Engineer: Which surface of the target, an acyl dehydratase from Bacillota, does this 89-residue minibinder cover?

The target sequence is MERSYLYLSEFNVGDVFTTLSRTVTETDVVLFAGLTGDNNPIHTDASYAKDLPFGSRIAHGMLGASIAIGLWGRMGLVDGSAIAALSTQWKFVGAIPLGDTIHATVEVKEINRSKSKPDRGTLNIEYTILNQDEKVCQIGSMVTMLKWEA

The starting binder is GEEELRKGIAVYRKEYEGLRFLFVFVPFTKESTARSFRELRAELKKEYAGADDLIIQVIRVKPEMRARIARRLSESIERTPLWPLRQSR

Modelled complex:
């Protein structure tokens, strides 16, 4: 019986996946602001945001990152093999106004089997978040510890 | 066959629980870059504009993984679509 997720040994450097799309809504931003306490008026005050370059409220950079990570996770490729997230980095190169639709490409950049604990290793993936016009909004990376094999 | 193939690209069509999938597998070549992925996806979206029930996935994995990945991704879309409040008690 074939399992639904991949062990680290089943990925290859240069593998690329494309996530589904998701519209970023006012509800998403209001909930994220409430959850995190980041109530900066660029995210929360429509009247304030009308005078900014985007003409409307924008998503938090970290909300965009969180959505992309979730879209990757929904693909189910590491559901049974992921042990822990180790690090993440993000560059916010374009805004995500409310109502924009985003998706991500995910590229495997590096695979390292642990020498001291050879039943596991690290997967380094690069996210590129794109909007409905195929413009890059965010670029990030994440290193995750995964089980090497069964 | 009648697959929409570009040099080295394999196209798989799959139906799963009423959804239609177009899996576009790009090979590991010098021409296979992040830019070429975005360009290809944009071309496909334009070509299949109006196919509201078509899910297009551009993927690069080794050939022996293609069928497994296509099945996994089609099944993952089928799972719980969204909010738990839509669940019956």
């Amino acid at each position: 019986m074939e399992r639904s997720y991949l062990y680290l040994s089943e990925f290859n450097v240069g593998d690329v996946f494309t996530t589904l799309s998701r519209t970023v809504t006012e509800t998403d931003v209001v909930l994220f602001a409430g959850l995190t306490g980041d109530n900066n008026p660029i995210h929360t005050d429509a009247s304030y945001a009308k005078d900014l370059p985007f003409g409307s409220r924008i998503a938090h950079g970290m909300l965009g990152a969180s959505i992309a990570i979730g879209l990757w996770g929904r693909m189910g490729l590491v559901d049974g093999s992921a042990i822990a997230a180790l690090s993440t980095q993000w560059k916010f190169v374009g805004a995500i106004p409310l109502g924009d639709t985003i998706h991500a490409t995910v590229e495997v950049k590096e695979i390292n089997r642990s020498k001291s604990k050879p039943d596991r290793g690290t997967l380094n993936i690069e996210y590129t978040i794109l909007n409905q016009d195929e413009k890059v909004c965010q670029i990030g990376s994440m290193v995750t510890m995964l089980k090497w094999e069964a | 066959g009648e697959e929409e193939l570009r040099k080295g690209i394999a196209v798989y069509r799959k139906e799963y629980e009423g959804l239609r999938f177009l899996f576009v597998f790009v090979p590991f070549t010098k021409e296979s870059t992040a830019r070429s992925f975005r360009e290809l996806r944009a071309e496909l979206k334009k070509e299949y504009a109006g196919a509201d029930d078509l899910i297009i996935q551009v993927i690069r994995v080794k050939p022996e993984m293609r069928a497994r990945i296509a099945r996994r991704l089609s099944e993952s879309i089928e799972r719980t679509p969204l909010w738990p409040l839509r669940q019956s008690r």

Analyst: It covers an exposed strand, the neighbouring sheet, the N-terminal region and the end of a helix. All structures and binding effects here are computed predictions, not measurements. I mark the target's residues as such; all others are the binder's.

Engineer: What does M65Y, in helix 2, do in the first round?

Analyst: It brings a large predicted loss, so the starting design remains the current lead. Methionine rests against target L6, whereas tyrosine lies against target E10. Trading a flexible hydrophobic contact for a ring beside a charged residue probably makes a poorer fit.

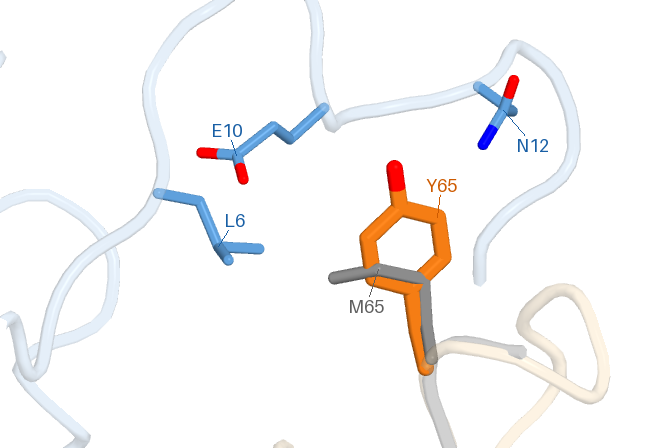
M65Y, with the old side chain gray, the new one orange, and target L6, E10 and N12 blue. Throughout, dashed lines are the polar contacts of just the one model drawn; a bond that most other predictions lack is treated as absent in the text.

Engineer: And R60L, in strand 4?

Analyst: That is a predicted gain, and it carries forward. Leucine gives up arginine's salt bridge to target E107 and hydrogen bond to the backbone of target G14, but keeps the backbone pairing and packing with target V16. Nearby, V58 gains a backbone-to-backbone hydrogen bond with target T18. A compact hydrophobic side chain may let the two strands settle together.

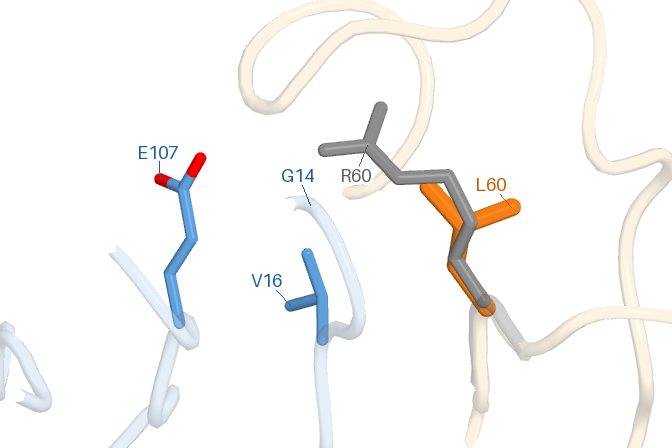
R60L beside target G14, V16 and E107.

Engineer: How does F21R fare in strand 3?

Analyst: The predicted loss is large, and F21 stays. Its ring sits against target L20, while the arginine variant cannot be placed reliably. A charge presumably suits this hydrophobic spot poorly.

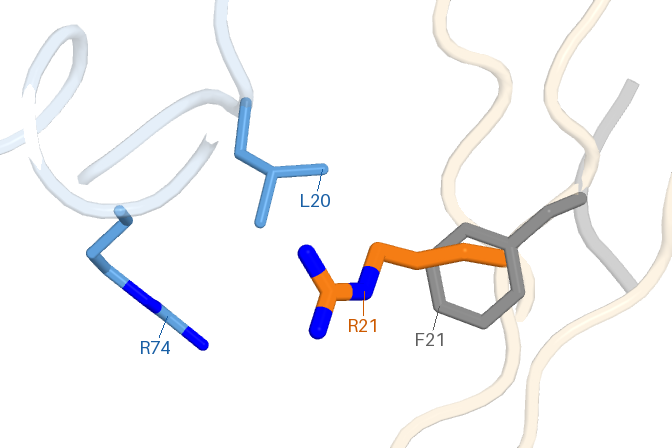
F21R with target L20 and R74.

Engineer: What about F37V, in helix 1?

Analyst: It joins the current lead with a large predicted gain. Phenylalanine touches target V16 and T105; valine keeps only the former. A34 now reaches target V16 and E107, and R38 hydrogen-bonds to target T105, though K45 loses its salt bridge to target E134. The smaller side chain seems to let the helix sit closer to the sheet.

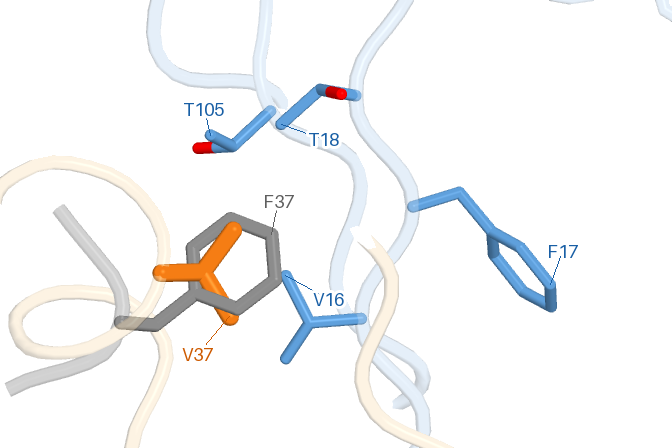
F37V near target V16, F17, T18 and T105.

Engineer: What comes of I69R, in helix 2?

Analyst: A large predicted loss, so I69 is kept. Isoleucine nestles against target L6 and F17, and with arginine no dependable binding arrangement emerges. Burying a charge in that hydrophobic patch is the likely cost.

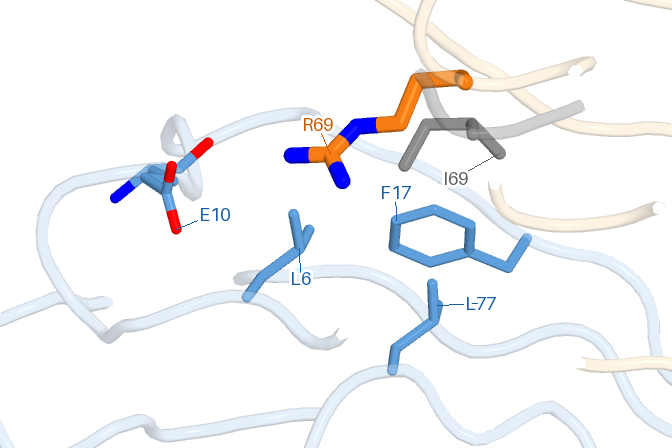
I69R laid onto the earlier design's pose, with target L6, E10, F17 and L77.

Engineer: And its neighbour, R68K?

Analyst: The prediction is essentially unchanged, and R68 stays. Lysine keeps the salt bridge to target E10 and touches target S4 and L6. It loses a hydrogen bond to the backbone of target Y5 but avoids the like charge of target R3, so the effects may cancel.

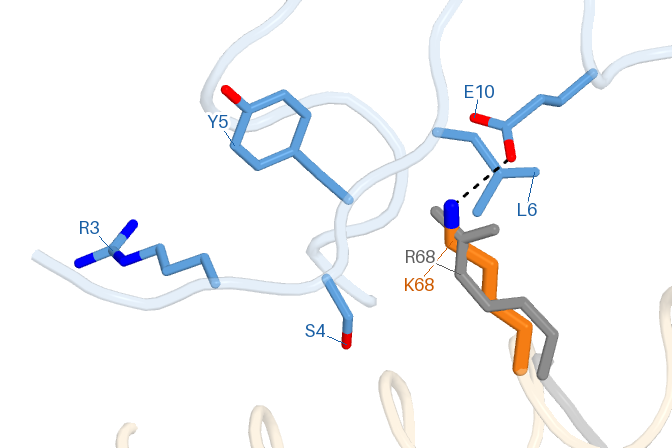
R68K among target R3, S4, Y5, L6 and E10.

Engineer: What does P84L do in helix 3?

Analyst: It yields a predicted gain and enters the current lead. Proline only grazes target R22, while leucine lies against target R22 and R74, plausibly using the hydrocarbon stems of those arginines. Q87 also gains contact with target R22. In helix 2, R72 and S76 switch partners on the target's backbone, and R72 loses its salt bridge to target D79.

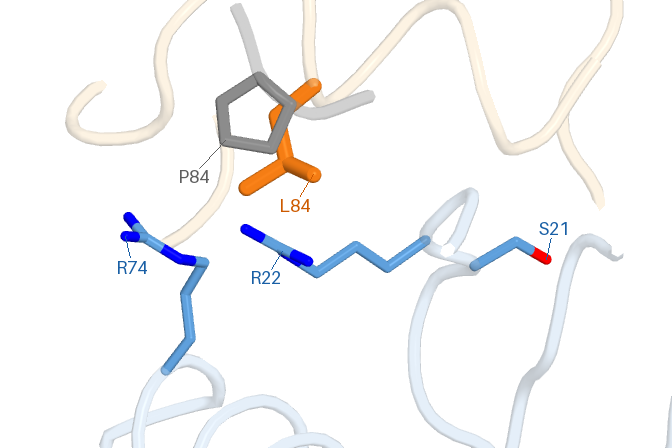
P84L beside target S21, R22 and R74.

Engineer: And L84F at that same position?

Analyst: Neither gain nor loss is predicted, so leucine remains. Phenylalanine keeps both arginine contacts and adds target L71, while T80 gains a hydrogen bond to target R74 and Q87 loses its packing with target T23. Leucine apparently supplies enough hydrophobic surface already.

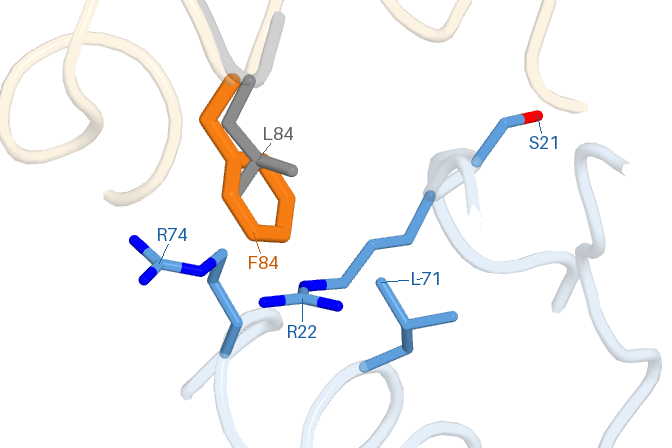
L84F with target S21, R22, L71 and R74.

Engineer: How does A42N, in helix 1, compare?

Analyst: It comes out level in the prediction, and A42 stays. Either residue touches target E134, and the amide adds no hydrogen bond to the target. Contacts from F28 to target G14 and R38 to target T128 drop away without evident cost.

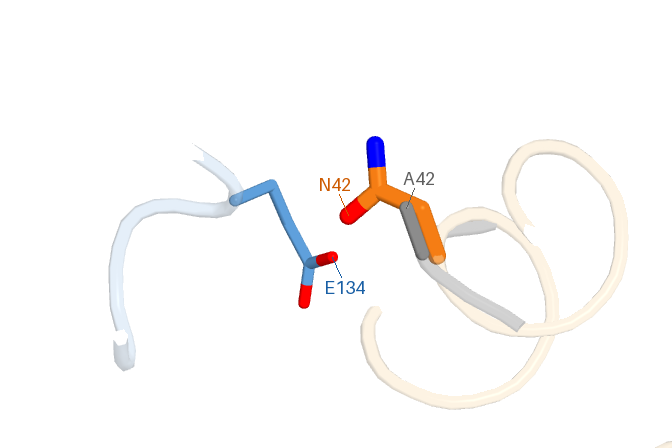
A42N next to target E134.

Engineer: What about the loop substitution T33W?

Analyst: A loss is predicted, so T33 is retained. Both side chains merely brush target V16. Elsewhere L84 loses target R74, while R41 gains target T18 and R72 regains its bonds to target G76 and D79. These mixed changes do not clearly explain the loss.

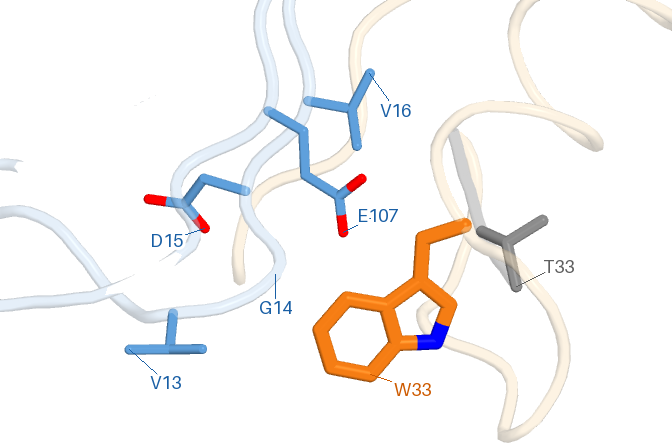
T33W near target V13, G14, D15, V16 and E107.

Engineer: And E75H, in helix 2?

Analyst: Predicted binding holds steady, as does the current lead. Glutamate scarcely reaches target S4 and histidine finds no consistent partner, suggesting that this position contributes little.

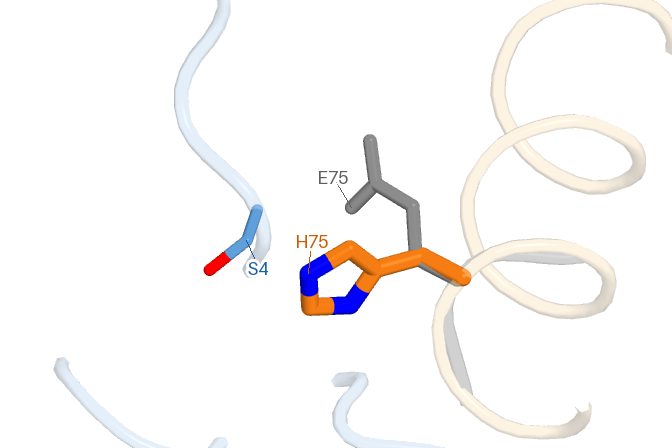
E75H beside target S4.

Engineer: What happens with R79H, a turn further along?

Analyst: There is no appreciable predicted change, and R79 stays. Its salt bridge to target D79 disappears, and histidine only skims target R74. That charge pair may be worth little, as is common where water competes for both partners.

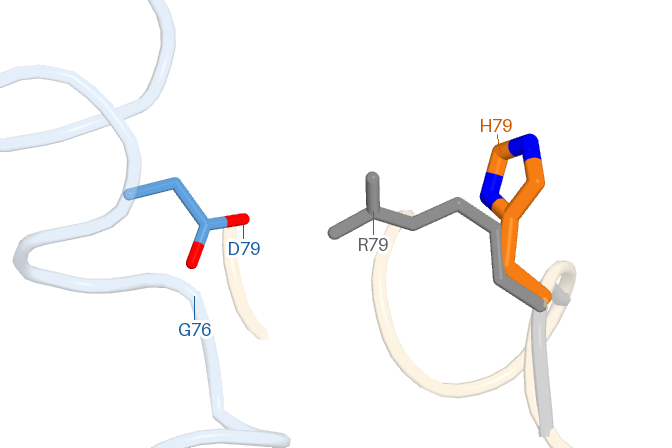
R79H with target G76 and D79.

Engineer: How does the round with I59W, in strand 4, go?

Analyst: It ends in a predicted loss, leaving I59 in place. Tryptophan keeps isoleucine's contact with target F17 and adds packing and a hydrogen bond at target T18. However, V58 loses its backbone pairing with target T18, Q57 leaves target L20, and I69 leaves target F17. The bulky ring probably wedges the strands apart.

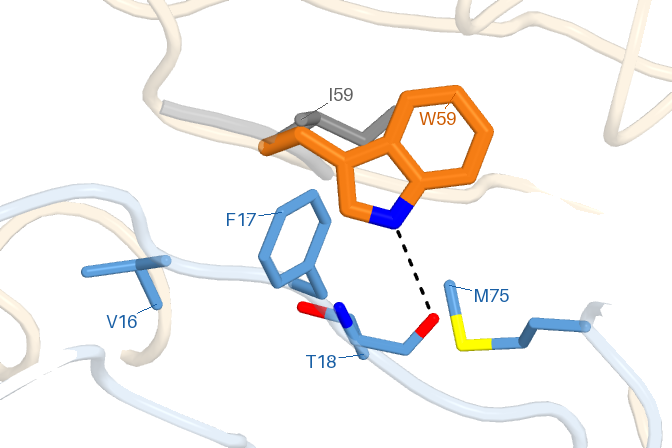
I59W among target V16, F17, T18 and M75.

Engineer: And I59L?

Analyst: The prediction is about even, so isoleucine stays. Leucine still meets target F17 and the strand pairing survives, although I69, L84 and Q87 each shed a contact. Since I69 leaves target F17 in both variants, that change alone is unlikely to explain the tryptophan result.

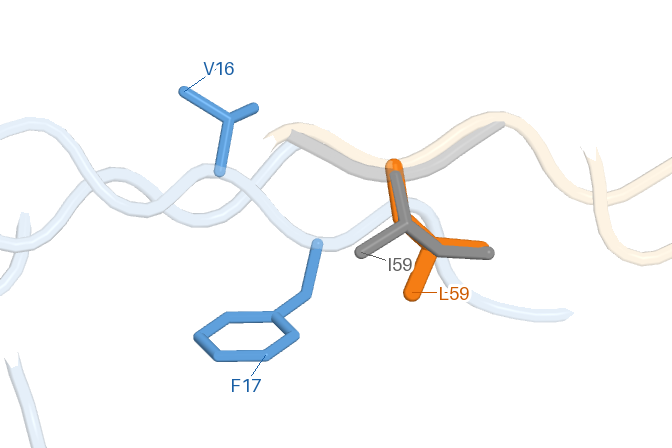
I59L beside target V16 and F17.

Engineer: What does Q87T do in helix 3?

Analyst: It makes little predicted difference and is not carried forward. Threonine loses glutamine's hydrogen bond to the backbone of target T23, but still touches target R22 and T23 and adds target S21. Either polar side chain seems adequate.

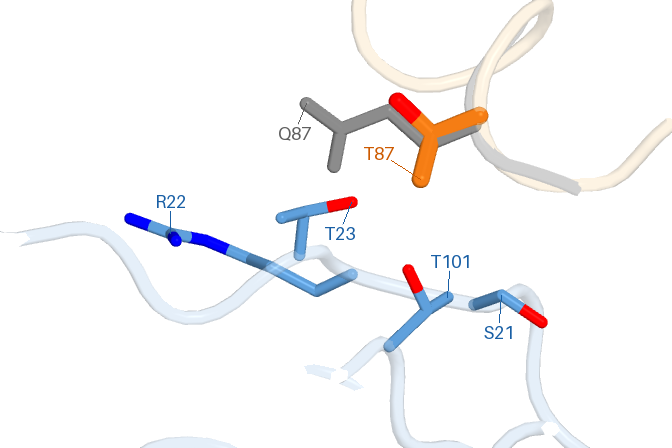
Q87T with target S21, R22, T23 and T101.

Engineer: And R38I, in helix 1?

Analyst: That is a predicted tie, and R38 remains. Isoleucine keeps the packing against target T105 and L130, but loses the hydrogen bond to the former and the contact with target T128. New contacts from R41 to target T18 and T80 to target R74 may compensate, or packing may simply matter more here than charge.

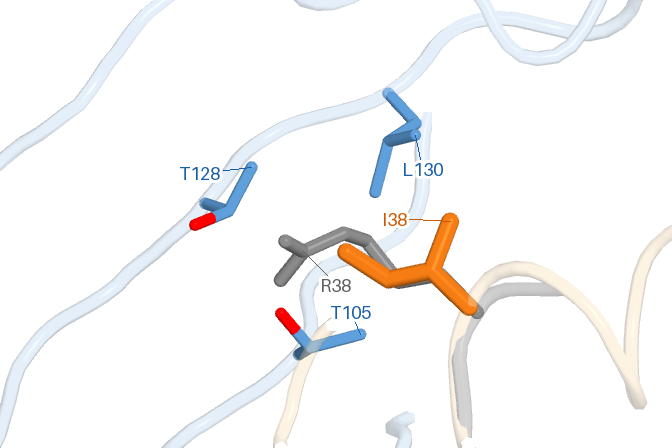
R38I near target T105, T128 and L130.

Engineer: What about R72W, in helix 2?

Analyst: A large loss is predicted, so R72 is kept. Arginine hydrogen-bonds to target S4 and the backbone of target M75, and lies along target G76 and L77. Tryptophan instead bonds to target E2, and the binder shifts: Q57 and I59 lose their packing and V58 its strand pairing, although W83 reaches target L77. A rigid ring probably cannot reproduce arginine's reach and multiple hydrogen bonds.

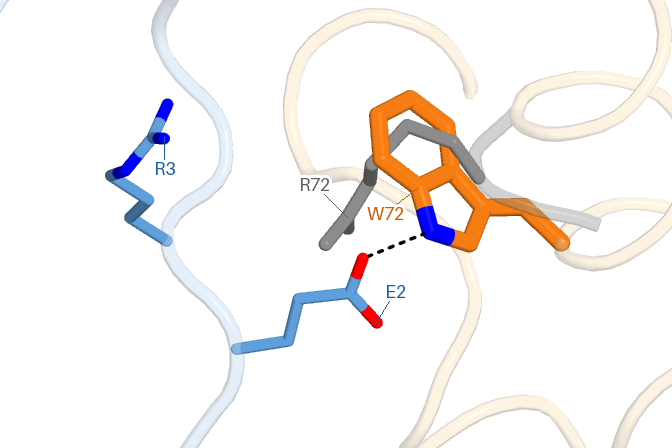
R72W, with the old binder laid onto the new pose beside target E2 and R3.

Engineer: Which design ranks highest overall?

Analyst: The one carrying R60L+F37V+P84L, a large predicted gain over the start, with a confidently modelled interface.

Its sequence is GEEELRKGIAVYRKEYEGLRFLFVFVPFTKESTARSVRELRAELKKEYAGADDLIIQVILVKPEMRARIARRLSESIERTPLWLLRQSR

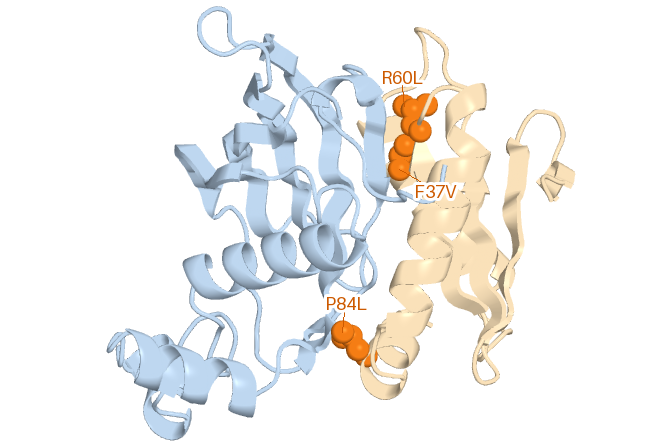
The whole final complex, with the target pale blue, the binder pale orange, and side chains that differ from the start as orange spheres.

Engineer: So what does this target want from a binder?

Analyst: The predictions favor a strand whose backbone pairs with target V16 and T18 through L60 and V58, with moderately sized aliphatic side chains around it: leucine at binder position 60, isoleucine or leucine at 59, and valine at 37. They favor hydrophobic cover for target L6, F17 and L20 from M65, I69 and F21, and leucine or phenylalanine at 84 against target R22 and R74. Among polar contacts, they favor arginine at 72 and accept arginine or lysine at 68, opposite target E10.

Binder positions 38, 42, 75, 79 and 87 tolerate the substitutions tried. The predictions argue against arginine at the hydrophobic positions 21 and 69, and against bulky aromatic rings at 33, 37, 59, 65 and 72.